User: The target is the ATPase component of an ABC-type enterochelin transport system from Rhodobacterales.

Target sequence: MIDLANVTVRRGSVPALDDVSLSFGRGGITALIGPNGAGKSTLLHAMSGLLPPTSGRVRVEGRDLAAVPATERARTVAVLTQTERVTARLTVRELVSFGRWPHHRGRPKAADRETVEEALELFDLSDLAGRRIDTLSGGQRQRAFVTMAYAQETPWMLLDEPLAALDPRHARDLMDRLHALTRPGAPGQRSVVVVLHDLGAAARYADRIVALRRGRLVTSGARLLTLTGPMLTDLFETSLTVRRLDGRDVVVPG

Starting minibinder: SADDYLAEFVKKVIKTGDDKIDDKVFRFFKYFIQRGADKVKNEEDFLKLASKFYSKEEIEKILSQ

A model of the two together, with the target as the first chain:
Amino acid sequence: MIDLANVTVRRGSVPALDDVSLSFGRGGITALIGPNGAGKSTLLHAMSGLLPPTSGRVRVEGRDLAAVPATERARTVAVLTQTERVTARLTVRELVSFGRWPHHRGRPKAADRETVEEALELFDLSDLAGRRIDTLSGGQRQRAFVTMAYAQETPWMLLDEPLAALDPRHARDLMDRLHALTRPGAPGQRSVVVVLHDLGAAARYADRIVALRRGRLVTSGARLLTLTGPMLTDLFETSLTVRRLDGRDVVVPG
Amino acid sequence: SADDYLAEFVKKVIKTGDDKIDDKVFRFFKYFIQRGADKVKNEEDFLKLASKFYSKEEIEKILSQ
């Protein structure tokens, strides 16, 4: 469980988050949606401990993040920020292996290596494991970073716009894998919170929705009750509808 | 290279045996790999990035390894 109580985050005179209270339950995919500048990345970074709130409190699994050392947080919450230009010459295996640092602090054991190989296989990177990350396509590289976050073996994975640089096929492949990891009864079930700009992806994959605007919580809840035409029209200030097509919800202008 | 500076730094972090220094290395590594590597052309640039996570005293302790 991740709990925010009256969280405010300021960057200068304007709050990026303004008195946000919200709880995230374990399991499933929660999509953070809202207009640009709504505070989605700020919320996700506050939840991970990367960005201490100006006021209020964040608890993860019953513990105040302010009281938890960074390495211990990294065994509870894996966070992937937006990736910029990558020039590092690490191999895929080396990158994913570093996800185990919170468990071994530079002294890897056989279990750490097994976890790395399992993660590589789960994300279809075993054949690319010896490749340098700077030689990969943007989609392959993003998959490698998500795999590093997975290898941290944490109950929570917080992903900031992981689809932003992906073509439709790579985006679907990634979301299919995240969906499978989060199903009830999945071995080592993860809880995923993801910033999504693609409302179609939110409609297709999210179990829960959190909607932000101007640094404030607009609404949250189960996707089927929350992701509606009226809500989206109000949130984005443009006409949007949610229709059922071939048994799936889609978001359409108009 | 930027990767060589990171590799040497992490080796020295391990040698310190200091829990507070160790606690910061994973966050620094991720920042470096995702956002910082292309900004590093020399050791001075690298230490500038490291100073975002480590105090001057901590860096001196690490480098003395």
């Amino acid at each position: 469980m991740i709990d925010l109580a009256n969280v405010t985050v300021r960057r200068g005179s304007v709050p990026a988050l303004d008195d946000v209270s919200l709880s995230f339950g374990r399991g499933g995919i929660t999509a953070l949606i809202g207009p640009n500048g709504a505070g989605k990345s700020t919320l996700l970074h506050a939840m991970s401990g990367l960005l201490p709130p100006t006021s209020g409190r964040v608890r993860v699994e019953g513990r105040d993040l302010a009281a938890v050392p960074a390495t211990e947080r990294a065994r509870t919450v894996a966070v992937l920020t937006q990736t910029e230009r990558v020039t590092a010459r690490l191999t895929v295996r080396e990158l994913v292996s570093f996800g185990r640092w919170p468990h071994h602090r530079g002294r890897p054991k056989a279990a750490d290596r097994e976890t790395v190989e399992e993660a590589l296989e789960l994300f279809d990177l075993s054949d690319l494991a010896g490749r340098r990350i700077d030689t990969l396509s943007g989609g392959q590289r993003q998959r490698a970073f998500v795999t590093m976050a997975y290898a941290q073996e944490t109950p929570w994975m917080l992903l900031d716009e992981p689809l932003a640089a992906l073509d439709p096929r790579h985006a679907r492949d990634l979301m299919d894998r995240l969906h499978a990891l989060t199903r009830p009864g999945a071995p080592g079930q993860r809880s995923v919170v993801v910033v999504l700009h693609d409302l179609g992806a939110a409609a297709r994959y999210a179990d829960r929705i959190v909607a932000l605007r101007r640094g404030r919580l607009v609404t949250s809840g189960a996707r089927l009750l929350t992701l509606t035409g009226p809500m989206l029209t109000d949130l984005f200030e443009t006409s949007l509808t949610v229709r059922r097509l071939d048994g799936r919800d889609v978001v359409v202008p108009g | 290279s930027a990767d060589d500076y990171l590799a040497e730094f992490v080796k020295k972090v391990i040698k310190t045996g200091d829990d507070k220094i160790d606690d910061k290395v994973f966050r620094f590594f991720k920042y470096f790999i995702q956002r910082g590597a292309d900004k590093v052309k020399n050791e001075e640039d690298f230490l500038k990035l490291a100073s975002k996570f480590y105090s001057k005293e901590e860096i001196e302790k690490i480098l003395s390894q």

All structures and binding outcomes here are computed predictions, not measurements.

Does the binder replacement Q34H compromise binding relative to the start?

Expert: Yes, it compromises predicted binding. On binder helix 2, Q34 hydrogen-bonds with the target's T81, T83 and E84 and rests against F145. The histidine variant has no reliable modelled position, so the cause is unclear.

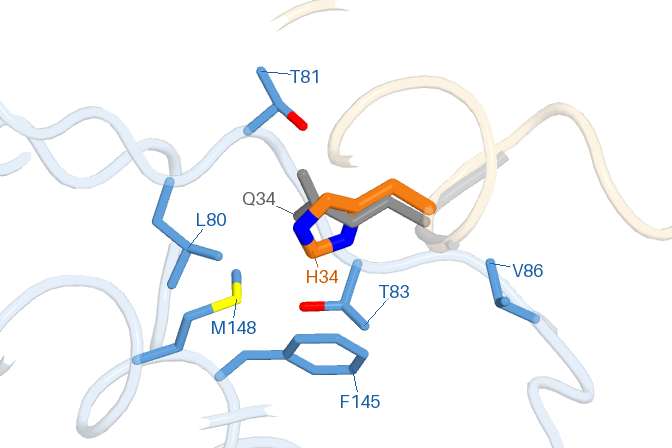
Q34H near target T81, T83 and F145, with the old side chain gray, the new one orange and target residues blue. Here and below, any dashes link polar atoms that lie close in one sampled model; the description keeps to bonds found in a majority of the models.

User: Which direction does affinity move with F26W?

Expert: Sharply downward, in the prediction. The binder's F26, on helix 2, nestles among target A74, F98, G99, W101, P102 and Q152. Tryptophan may be too large for that space, though its placement is uncertain.

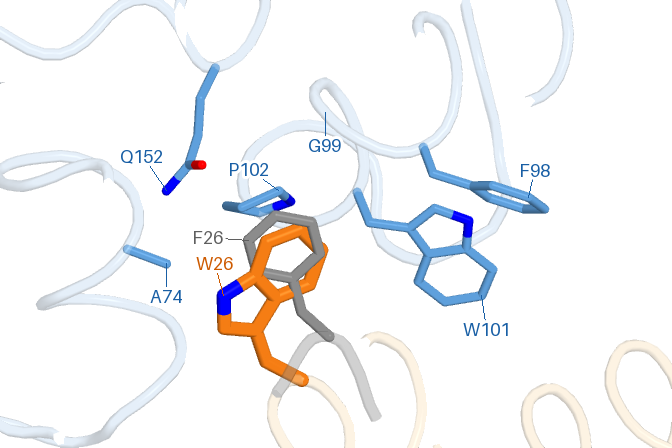
F26W among target F98, W101, P102 and Q152.

User: Can you tell me whether D23N improves affinity?

Expert: No, predicted affinity drops. D23, on binder helix 2, makes a hydrogen bond to target T71 and a salt bridge to R105. Asparagine gives up the charge, perhaps with nothing in return, but its contacts cannot be trusted.

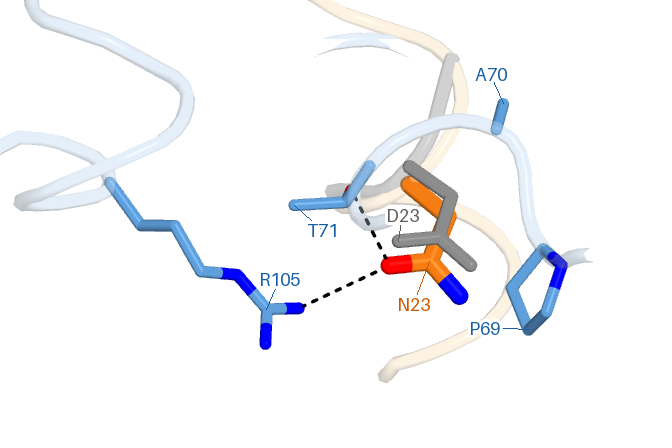
D23N beside target T71 and R105.

User: Any binding penalty from D23L?

Expert: Yes, a penalty is predicted. Leucine's side chain can form neither polar link to target T71 and R105. The modelled complex is too uncertain to show whether it makes other contacts.

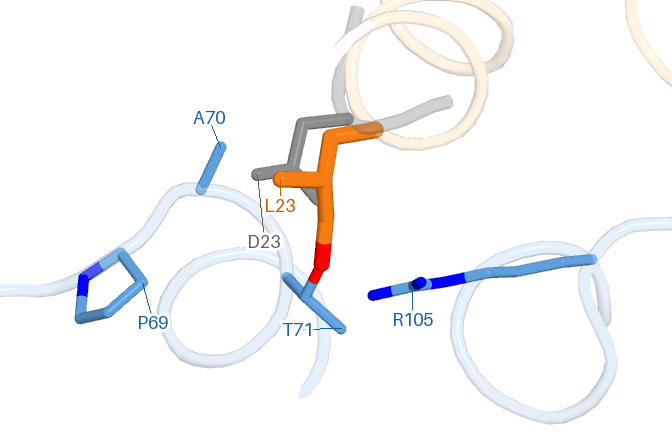
D23L beside target A70, T71 and R105.

User: Do F26S and Q34N together compromise binding?

Expert: Yes, predicted binding suffers badly. Serine removes the ring lying against target F98 and W101, while asparagine shortens the reach toward target T81 and T83. With two replacements and no dependable structure, the blame cannot be divided.

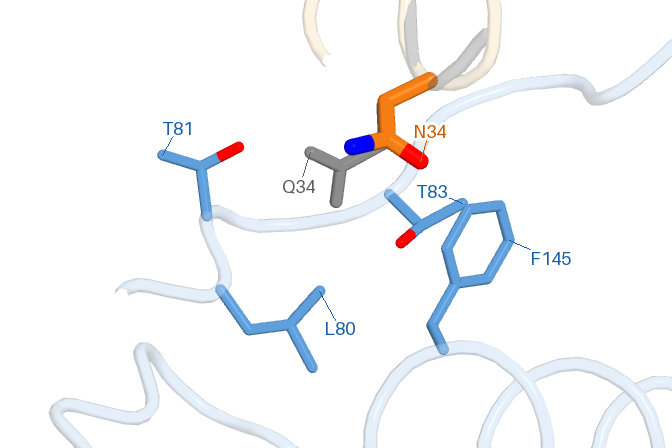
Q34N near target T81, T83 and F145, with the variant laid onto the earlier design's pose.

User: Which way does affinity move with V25F?

Expert: Upward, in the prediction, making this variant the current lead. On binder helix 2, V25 touches only target W101, whereas phenylalanine also reaches F98. The larger ring probably covers this aromatic patch better. Nearby, binder D22 switches its salt bridge from target R105 to R107 and gains a backbone hydrogen bond to W101.

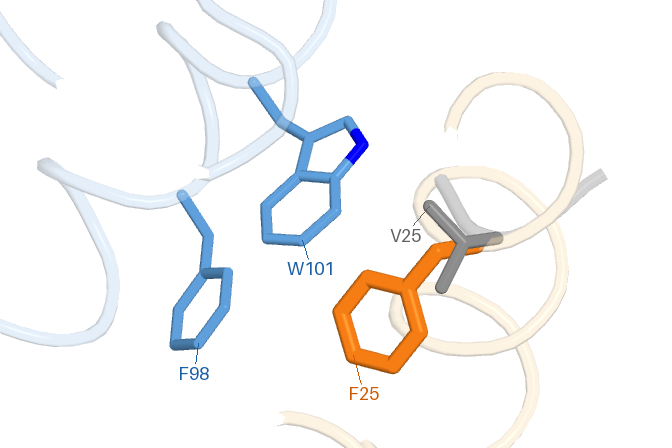
V25F with target F98 and W101.

User: Does adding D3Y improve affinity?

Expert: No, expected affinity drops steeply. D3, on binder helix 1, sits against target A88 and R89 and hydrogen-bonds to the R89 backbone. A small acidic group may suit that loop better than a bulky ring, although the variant cannot be placed reliably.

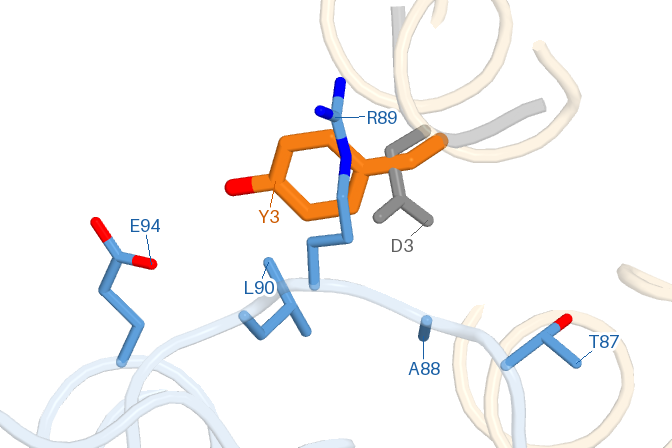
D3Y near target A88 and R89, with the variant superimposed on the earlier design's pose.

User: Is there a binding penalty from Q34F?

Expert: None is predicted, and no bonus either. The binder loses hydrogen bonds to target T81 and T83, but the ring lies against L80, T83, F145 and M148. Added nonpolar contact plausibly offsets the loss. The current lead keeps Q34.

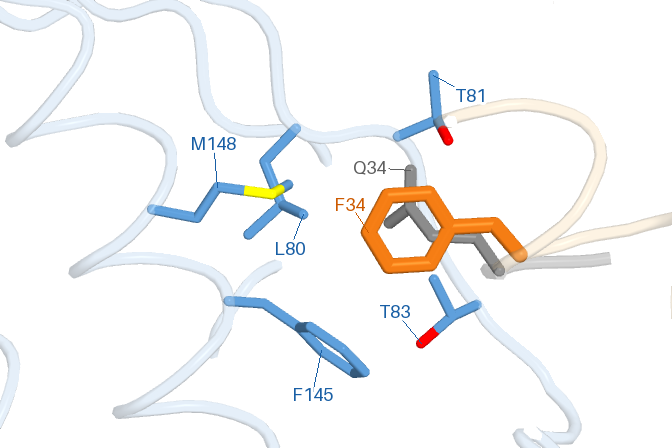
Q34F among target L80, T83, F145 and M148.

User: Do R27M and I33K compromise binding relative to the current lead?

Expert: Yes, severely, by the prediction. Both sit on binder helix 2: R27 near the like-charged target R73, and I33 against target A88, L90 and F145. Putting lysine's charge in that greasy patch is a likely cause, but neither replacement is isolated and the binder's position is unresolved.

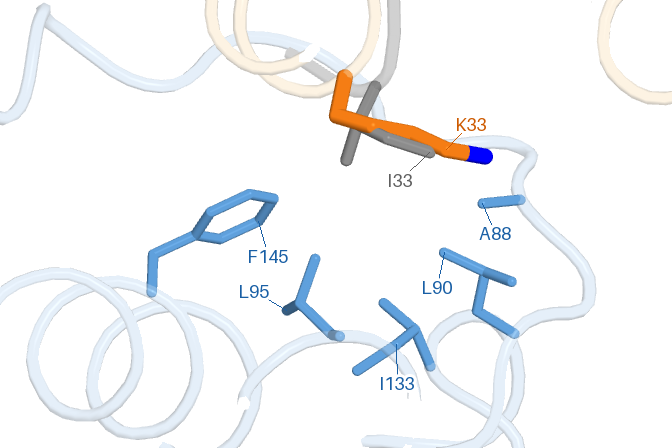
I33K among target A88, L90 and F145.

User: Where does affinity go with D23W plus K30L?

Expert: Downward, as modelled. Binder W23 spreads over target T71, A74, P102 and R105, giving up aspartate's hydrogen bond and salt bridge. Further along helix 2, L30 keeps lysine's contact with target M148 but loses its hydrogen bond to the V79 backbone. That bond may matter, though either replacement could be responsible.

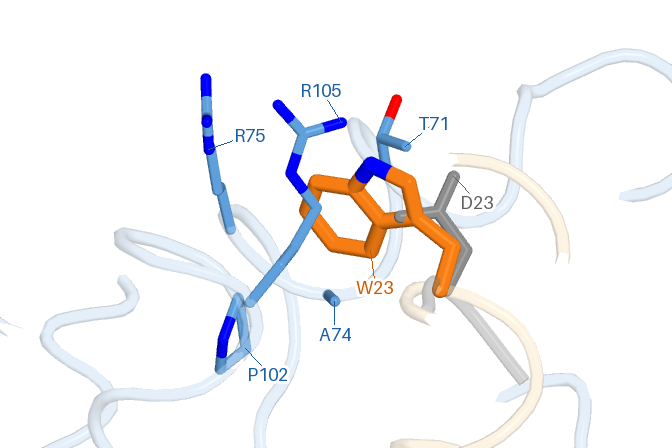
D23W beside target T71, A74, P102 and R105.

User: Can you tell me whether I14Y with D22F improves affinity?

Expert: No, computed affinity falls a long way. I14, on binder helix 1, contacts target W101, G106 and R107, while D22, on helix 2, contacts target W101, R105 and R107. Two new rings might crowd this region, but there is no trustworthy structure to confirm it.

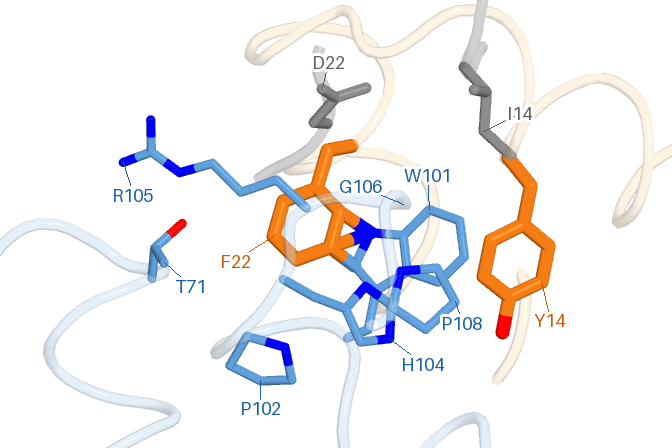
I14Y and D22F around target W101, R105 and G106.

User: Any binding penalty from V13L with Q34L?

Expert: Yes, a predicted penalty. On binder helix 1, L13 touches target W101, as valine does. Binder L34 meets target L80, T83 and F145 but loses the hydrogen bonds to T81 and T83. Leucine may compensate less well than phenylalanine, although V13L could also contribute.

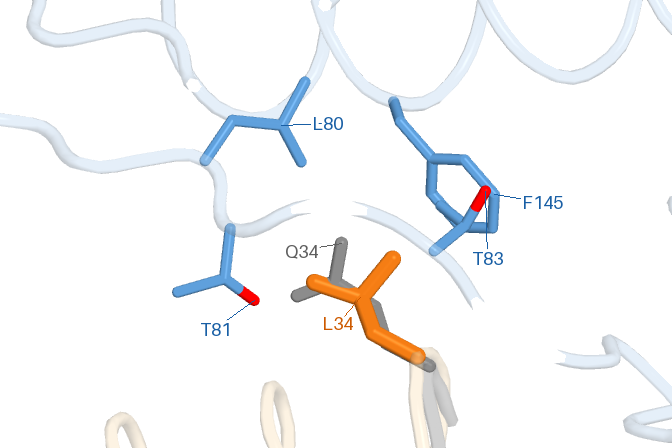
Q34L among target L80, T81, T83 and F145.

User: Does D23Y compromise binding?

Expert: No, it matches the current lead in predicted binding. Tyrosine trades the links to target T71 and R105 for contact with A70 and A74, and binder K39 gains a salt bridge to target E84. New contacts seem able to make up for the lost charge. With no net gain, D23 stays.

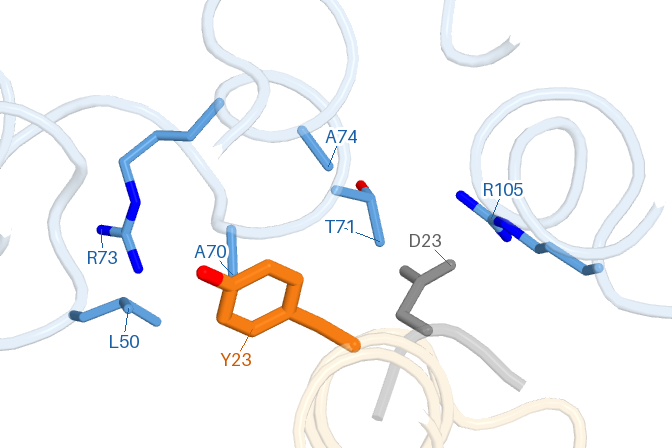
D23Y near target A70, T71, A74 and R105.

User: Which direction does affinity take with D22L?

Expert: Upward, by the prediction, so D22L joins V25F in the current lead. Leucine keeps the backbone hydrogen bond to target W101 and the contact with R105, but loses the salt bridge to R107. Binder R27 also regains a contact with target L50. These changes do not clearly explain the improvement.

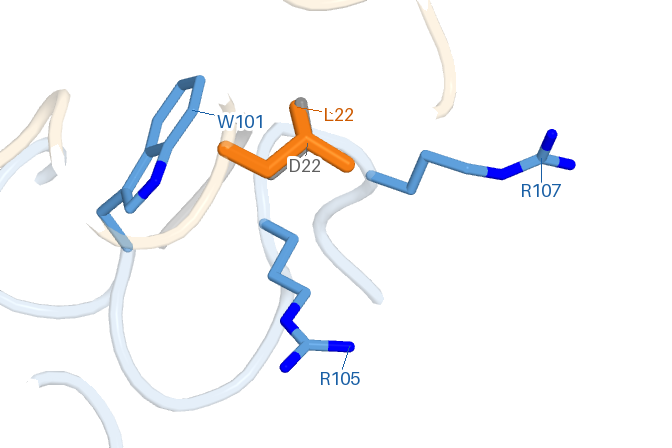
D22L with target W101, R105 and R107.

User: Do R27N and D38W together improve affinity?

Expert: Yes, predicted affinity improves, and both enter the current lead. On binder helix 2, W38 retains aspartate's backbone hydrogen bond to target T87 and adds packing against R85 and T87. Binder N27 only grazes target L50, where arginine rests against it. Elsewhere, binder R35 gains a salt bridge to target E84, and binder Q34 loses a hydrogen bond to target T81. Broader coverage of this loop may help, but neither replacement is tested alone.

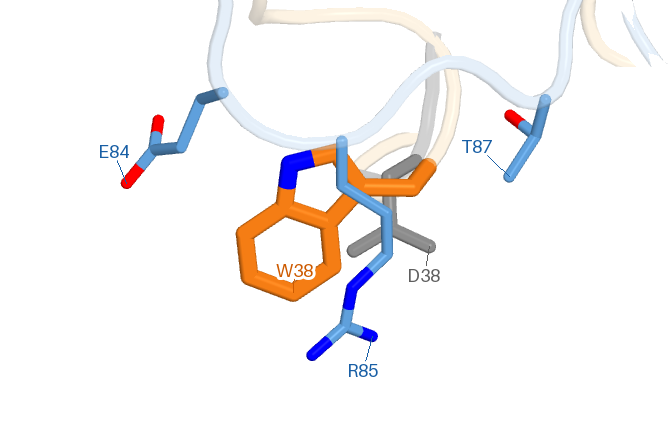
D38W beside target E84, R85 and T87.

User: Any binding penalty from F29L?

Expert: Yes, a penalty is expected, so F29 stays. From binder helix 2, its ring spans target L90, L95 and F98, whereas leucine reaches only F98. Binder F25 also loses contact with target F98. The smaller side chain probably underfills this hydrophobic surface.

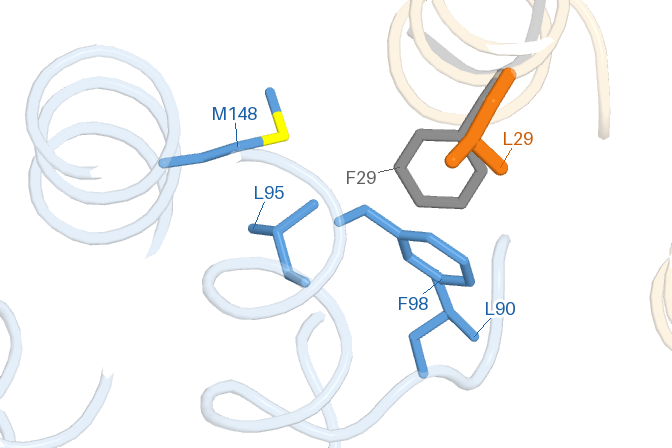
F29L among target L90, L95 and F98.

User: Which design is best overall, and what does this target want from a binder?

Expert: The variant carrying D22L, V25F, R27N and D38W ranks best, with a confidently modelled interface and far better predicted binding than the start.

Its sequence: SADDYLAEFVKKVIKTGDDKILDKFFNFFKYFIQRGAWKVKNEEDFLKLASKFYSKEEIEKILSQ

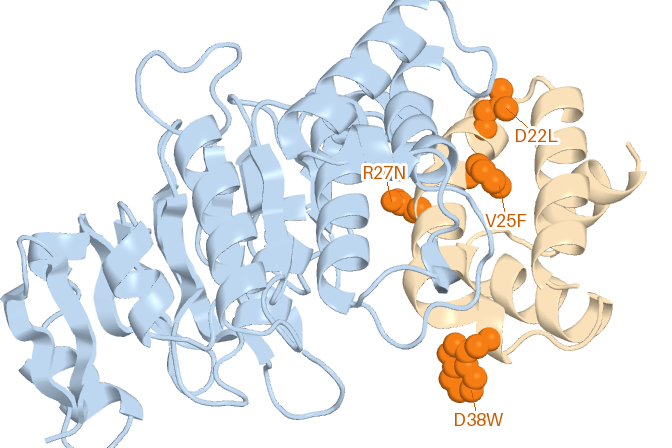
The whole final complex, with the target pale blue, the binder pale orange and side chains that differ from the start as orange spheres.

The predictions favor a hydrophobic face on binder helix 2. Phenylalanines at 25, 26 and 29 cover the target surface around F98 and W101, and binder I33 meets target L90 and F145. From helix 1, binder V10 and I14 also lean on target W101. On the binder's flanks, the predictions favor leucine at 22 and, as a pair, asparagine at 27 with tryptophan at 38.

Polar contacts surround this core: binder D3, K30 and Q34 hydrogen-bond to the target backbone, while binder D19 and D23 pair with target R105, and binder R35 with target E84. Tyrosine at binder position 23 or phenylalanine at 34 is tolerated without predicted gain.

The single replacements to avoid are tryptophan at 26, tyrosine at 3, leucine at 29, histidine at 34, and asparagine or leucine at 23. The predictions also disfavor serine at 26, lysine at 33, leucine at 30 and rings at both 14 and 22, though that evidence comes only from paired replacements.